Biochemist: A tryptophan just ahead of a pair of cysteines marks this site on a thioredoxin domain-containing protein from Hymenolepididae. The target sequence is: MSVMLLRKVISLASRVPASAPQNAISFSVANFAKRTGIVHVQNYKEFKEICIDNEAPVIADFFASWCKPCAELSRRFDFLMEKYEDKVCLAKVDIDKVDEIISEYEILATPTVIAIKNGKEVSRFTGLKESEVIEKFIKEHTN

The starting binder, a nanobody numbered sequentially along its chain, is: DVQLVESGGGLVQPGGSLRLSCAASESISSFIAMAWYRQGPGEQRELVAVIYRGGSTKYADSVKGRFTISRDNAKNMVYLLMSNLRPEDTAVYYCNRGADYPWGQGTQVTVSS

Structural biologist: That tryptophan is the target's W66. Nearby lie I95 and D96 in a loop, D99, I102 and S103 in a helix, and a loop from E106 to T110. Every structure and binding effect here is computed, not measured.

Biochemist: Does G54->N, in the binder's CDR2, reduce affinity?

Structural biologist: No, predicted affinity increases. Glycine only grazes the target's D99, whereas asparagine's amide hydrogen-bonds to S103 on the same helix, which probably explains the gain. This variant becomes the parent sequence.

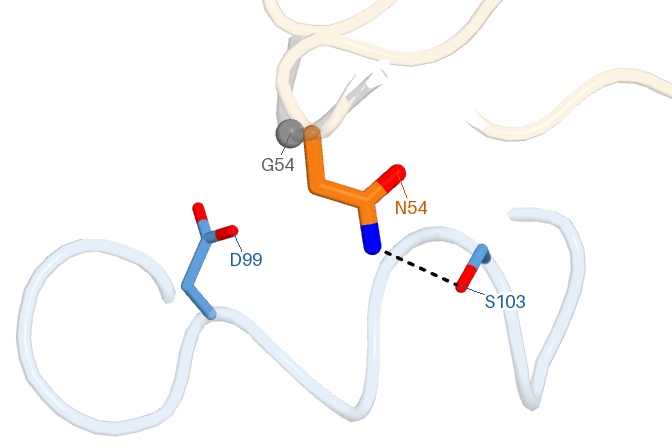
G54->N near the target's D99 and S103, with the old side chain gray, the new one orange and target residues blue. Dashes in these pictures mark polar contacts in a single prediction; some don't hold up in repeat predictions, and the text doesn't count them.

Biochemist: Does G98->S + D100->G, in CDR3, weaken binding?

Structural biologist: Yes, severely in the prediction, which finds no reliable binding arrangement. In the parent sequence these positions just brush the target's L108 and T126, respectively. Moving a glycine may reshape the loop, but neither change can be singled out.

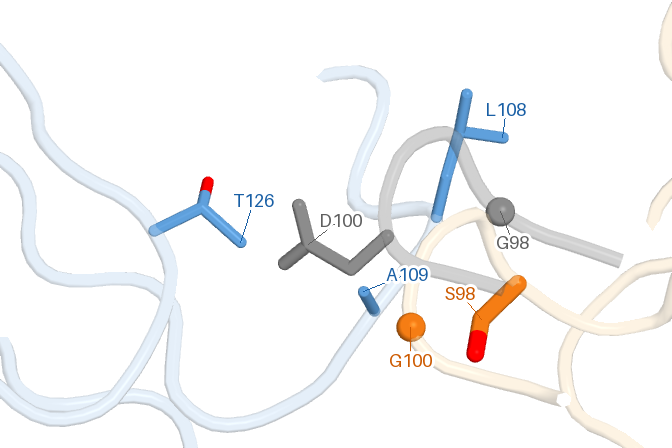
G98->S + D100->G with the target's L108, A109 and T126.

Biochemist: If the S56->Y variant were made, would it lose grip?

Structural biologist: Yes, its modelled grip would loosen. The CDR2 serine hardly reaches the target's S103, while tyrosine rests against it. That extra contact doesn't explain the loss, and we keep serine.

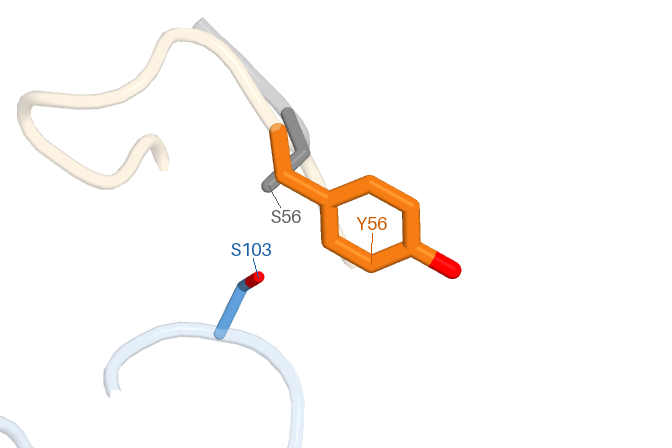
S56->Y beside the target's S103.

Biochemist: Does G98->F leave the target bound more firmly than the parent sequence does?

Structural biologist: No, far less firmly by prediction, with no dependable placement of the binder. Glycine lies just at the edge of the target's L108. A ring might suit a leucine neighbor, but perhaps there is no room, or CDR3 needs glycine's backbone freedom.

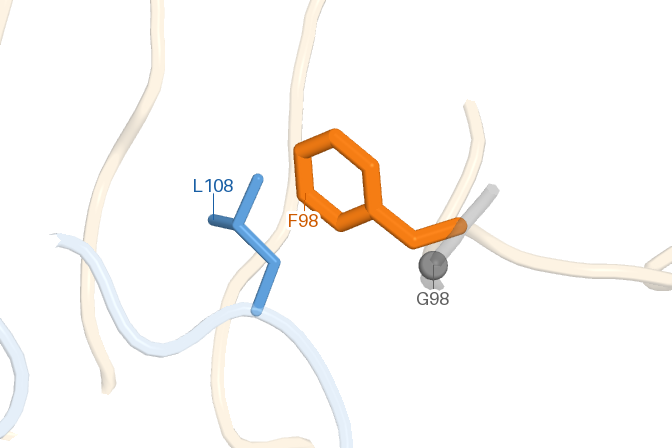
G98->F near the target's L108.

Biochemist: Predict the consequence of I32->L + N54->G for target engagement.

Structural biologist: Probably weaker engagement. In CDR1, I32 nestles among the target's W66, I95, I102, I107, L108 and A109, and leucine loses I107 and L108. Glycine also gives up the hydrogen bond to S103, undoing the earlier gain, so leucine's own effect is unclear. The parent sequence stands.

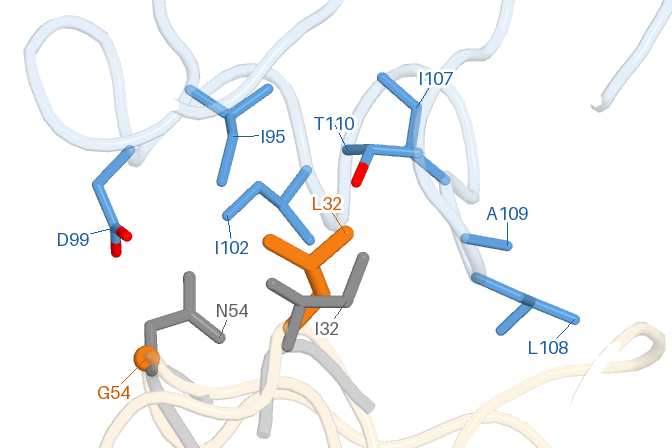
I32->L + N54->G with the target's I95, D99, I102 and I107 through T110.

Biochemist: What does R53->T do to the strength of the complex?

Structural biologist: It greatly weakens the predicted complex, leaving its arrangement uncertain. This CDR2 arginine forms salt bridges with the target's D96 and D99. Short, neutral threonine cannot replace them, which likely costs the binder an anchor.

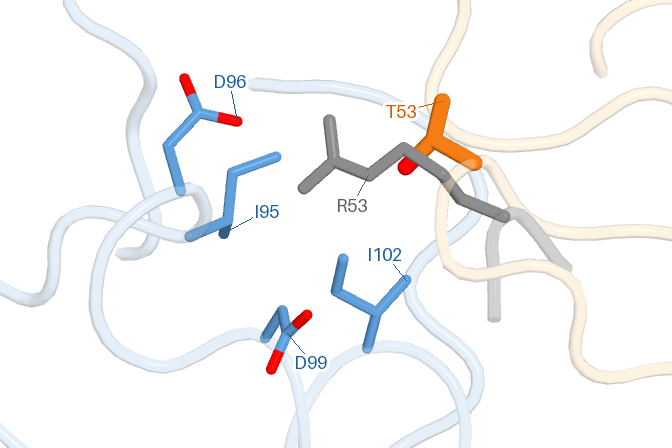
R53->T with the target's I95, D96, D99 and I102.

Biochemist: Does Y52->N + R97->Y reduce affinity?

Structural biologist: Yes, predicted affinity falls sharply, and no trustworthy complex emerges. In CDR2, Y52 lies against the target's I102, S103 and E106, while R97 in CDR3 only skims L108. Losing that broad ring is a plausible cause, though the changes aren't separated. Neither is kept.

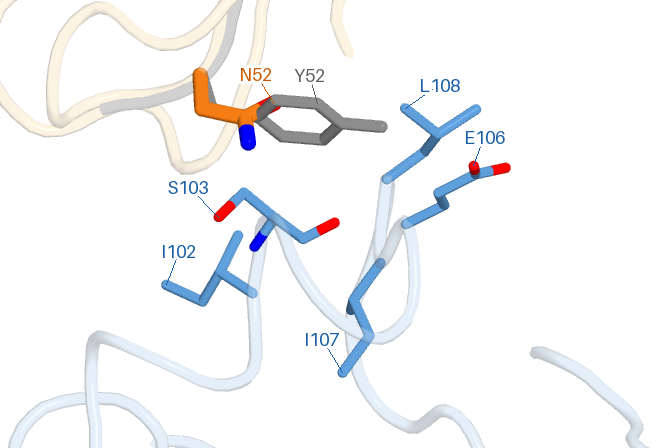
Y52->N, with the variant laid onto the earlier design's pose, near the target's I102, S103 and E106 through L108.

Biochemist: Does I32->P + Y52->W weaken binding?

Structural biologist: No, it strengthens modelled binding. Proline keeps isoleucine's hydrophobic partners except the target's I107. Tryptophan retains tyrosine's contacts, reaches L108 and hydrogen-bonds to the I107 backbone, presumably through its ring NH. The binder's S30 also meets W66, and its R53 meets I102. Credit belongs to the pair, and both enter the parent sequence.

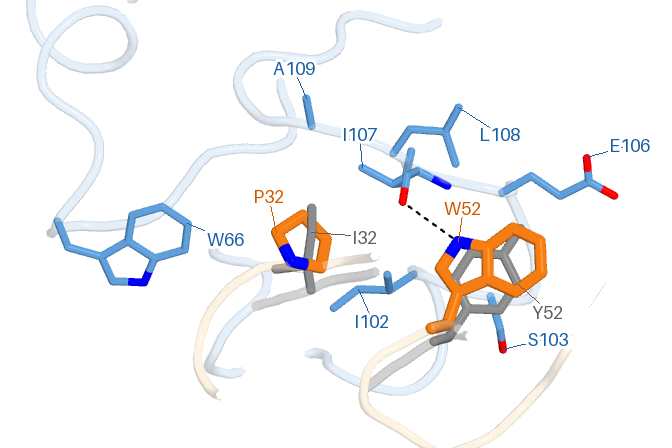
I32->P + Y52->W with the target's W66, I102, S103 and E106 through A109.

Biochemist: Would a G98->R variant lose grip?

Structural biologist: Yes, its predicted grip would loosen greatly. Glycine lightly touches the target's L108 and A109. Arginine presses on A109, but the binder's P32 loses that same residue. As with phenylalanine, I suspect crowding or backbone strain, so glycine stays.

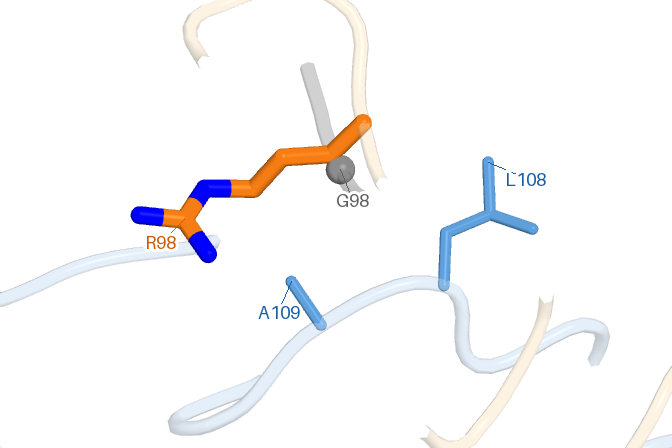
G98->R beside the target's L108 and A109.

Biochemist: Does A33->G, in CDR1, leave the target bound more firmly?

Structural biologist: Yes, more firmly in the model. Removing the methyl sacrifices most contact with the target's L108. The binder's S30 also loses W66, P32 loses A109, and W52 loses L108. But CDR3 engages: D100 hydrogen-bonds to the target's T126, while Y101 leans on A109 and hydrogen-bonds to the T110 backbone. The freed space may let the binder settle differently. This is the new parent sequence.

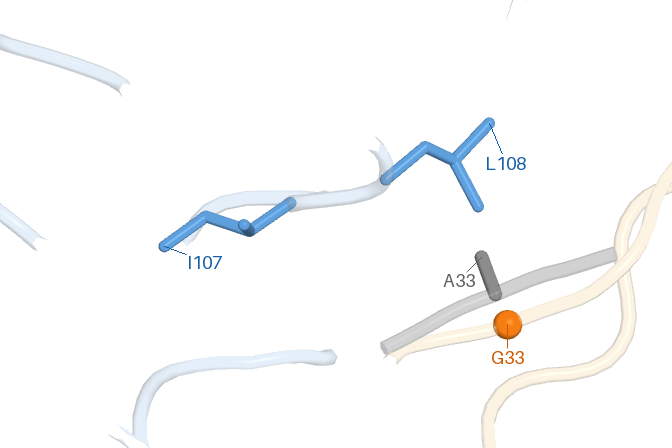
A33->G near the target's I107 and L108.

Biochemist: Predict the consequence of W52->Y + N54->G.

Structural biologist: Probably weaker engagement. Tyrosine touches the target's L108 but lacks tryptophan's bond to the I107 backbone, and glycine drops the bond to S103. The binder's R53 also loses I102, and Y101 its bond to T110. The missing hydrogen bonds likely matter, though their shares are unknown. We keep W52 and N54.

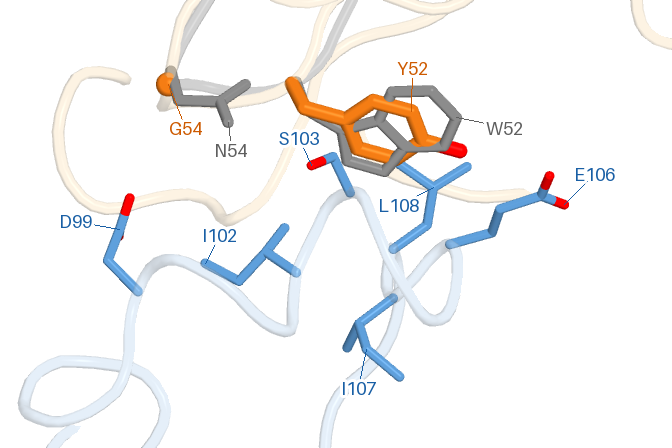
W52->Y + N54->G with the target's D99, I102, S103 and E106 through L108.

Biochemist: What does W52->L + K58->A do to the complex?

Structural biologist: It weakens it greatly in the prediction, with no convincing fit. Leucine has neither tryptophan's flat surface nor its hydrogen-bond donor, and alanine removes the CDR2 lysine's salt bridge to the target's E106. Either loss could be responsible.

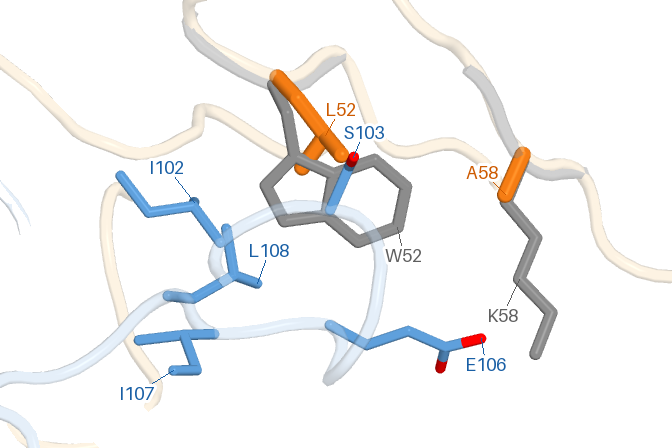
W52->L + K58->A, with the variant laid onto the earlier design's pose, near the target's I102, S103 and E106 through L108.

Biochemist: Does R97->L reduce affinity?

Structural biologist: Yes, computed affinity decreases. Arginine only grazes the target's W66 and L108, and leucine grazes L108 alone. The binder's F31 gains W66, but V50 loses L108, and Y101 loses A109 and T110. R97 may help position CDR3, and it stays.

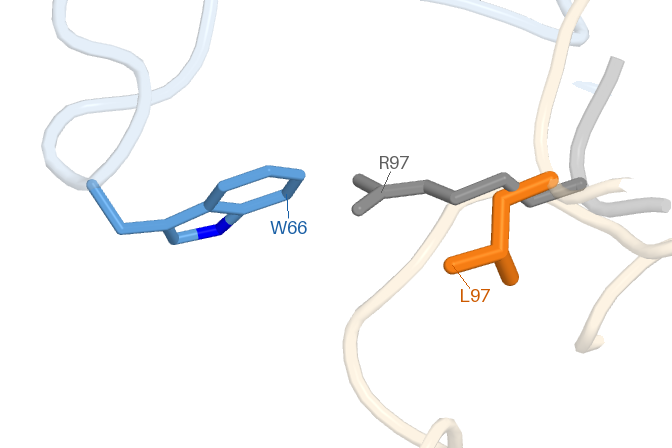
R97->L near the target's W66.

Biochemist: Does S56->Q weaken binding?

Structural biologist: No, predicted binding looks about the same. Glutamine, like tyrosine, makes fuller contact with the target's S103 than serine does, again without benefit. The parent sequence keeps serine.

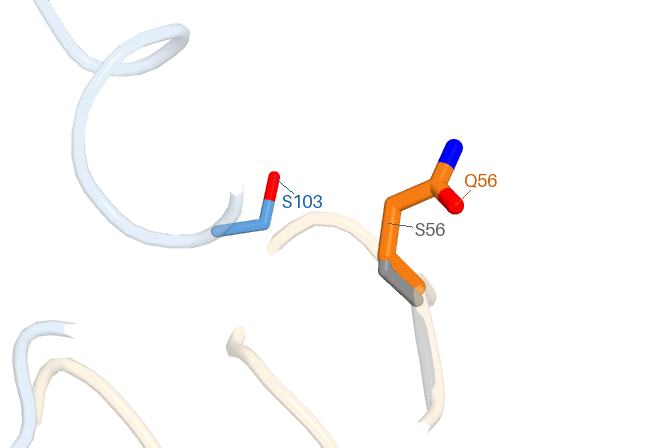
S56->Q beside the target's S103.

Biochemist: Would a Y101->K variant lose grip?

Structural biologist: Yes, its grip is expected to loosen. Tyrosine covers the target's A109 and bonds to the T110 backbone, while flexible lysine finds no lasting partner. The binder's D100 loses T126 too, suggesting that the ring steadies this stretch of CDR3. Tyrosine stays.

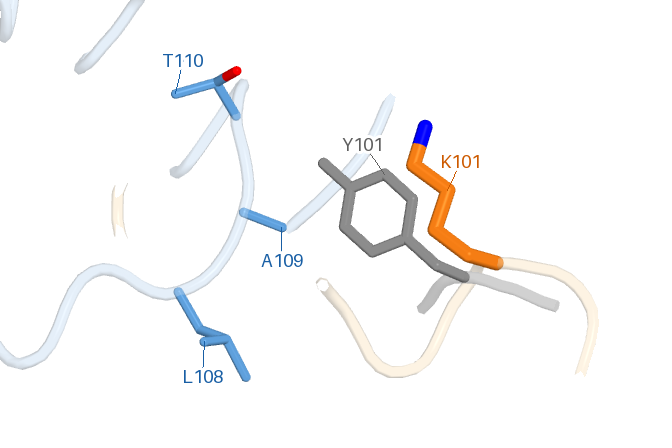
Y101->K with the target's L108, A109 and T110.

Biochemist: On the current parent sequence, does R53->T leave the target bound more firmly?

Structural biologist: No, far less firmly, the prediction says. Besides pairing with the target's D96 and D99, arginine now bonds to the I95 backbone and lies along I102; threonine merely brushes I102. The binder's W52 gains L108 and a bond to the I102 backbone, and N54 one to the D99 backbone. But P32 loses W66, V50 loses L108, and Y101 loses T110. The new contacts apparently cannot replace the charged anchor, so arginine stays.

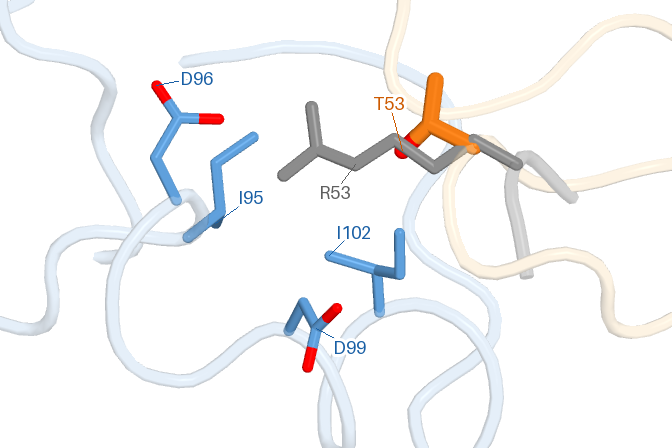
R53->T in the later parent sequence, with the target's I95, D96, D99 and I102.

Biochemist: Which design comes out best overall?

Structural biologist: The one carrying I32->P + A33->G + Y52->W + G54->N. It is predicted to bind far better than the start, with a confidently modelled interface. Its sequence is: DVQLVESGGGLVQPGGSLRLSCAASESISSFPGMAWYRQGPGEQRELVAVIWRNGSTKYADSVKGRFTISRDNAKNMVYLLMSNLRPEDTAVYYCNRGADYPWGQGTQVTVSS

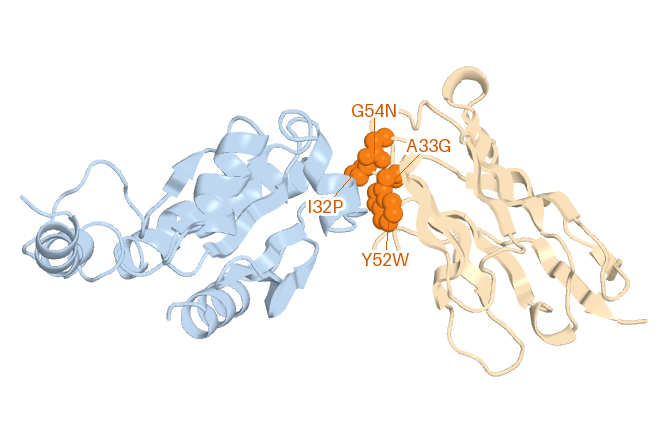
The whole final complex, with the target pale blue, the binder pale orange and side chains that differ from the start as orange spheres.

Biochemist: So what does this target want from a binder?

Structural biologist: The predictions favor a CDR2 with arginine at 53 for the target's D96 and D99, a large aromatic at 52 against I102, S103 and E106, and asparagine at 54 for S103. Tryptophan at 52 also bonds to the I107 backbone. The binder's K58 pairs with E106, though it is never changed alone.

They also favor compact nonpolar contacts, with the binder's P32 against W66, I95 and L108 and its V50 against L108. Glycine at 33 appears to let CDR3 engage, placing Y101 at the target's A109 and T110, and D100 at T126.

They argue against losing the binder's R53 or Y101, adding bulk at G98, replacing R97 with leucine, or putting tyrosine at 56. A residue with little direct contact can still matter, and added contact need not improve predicted binding.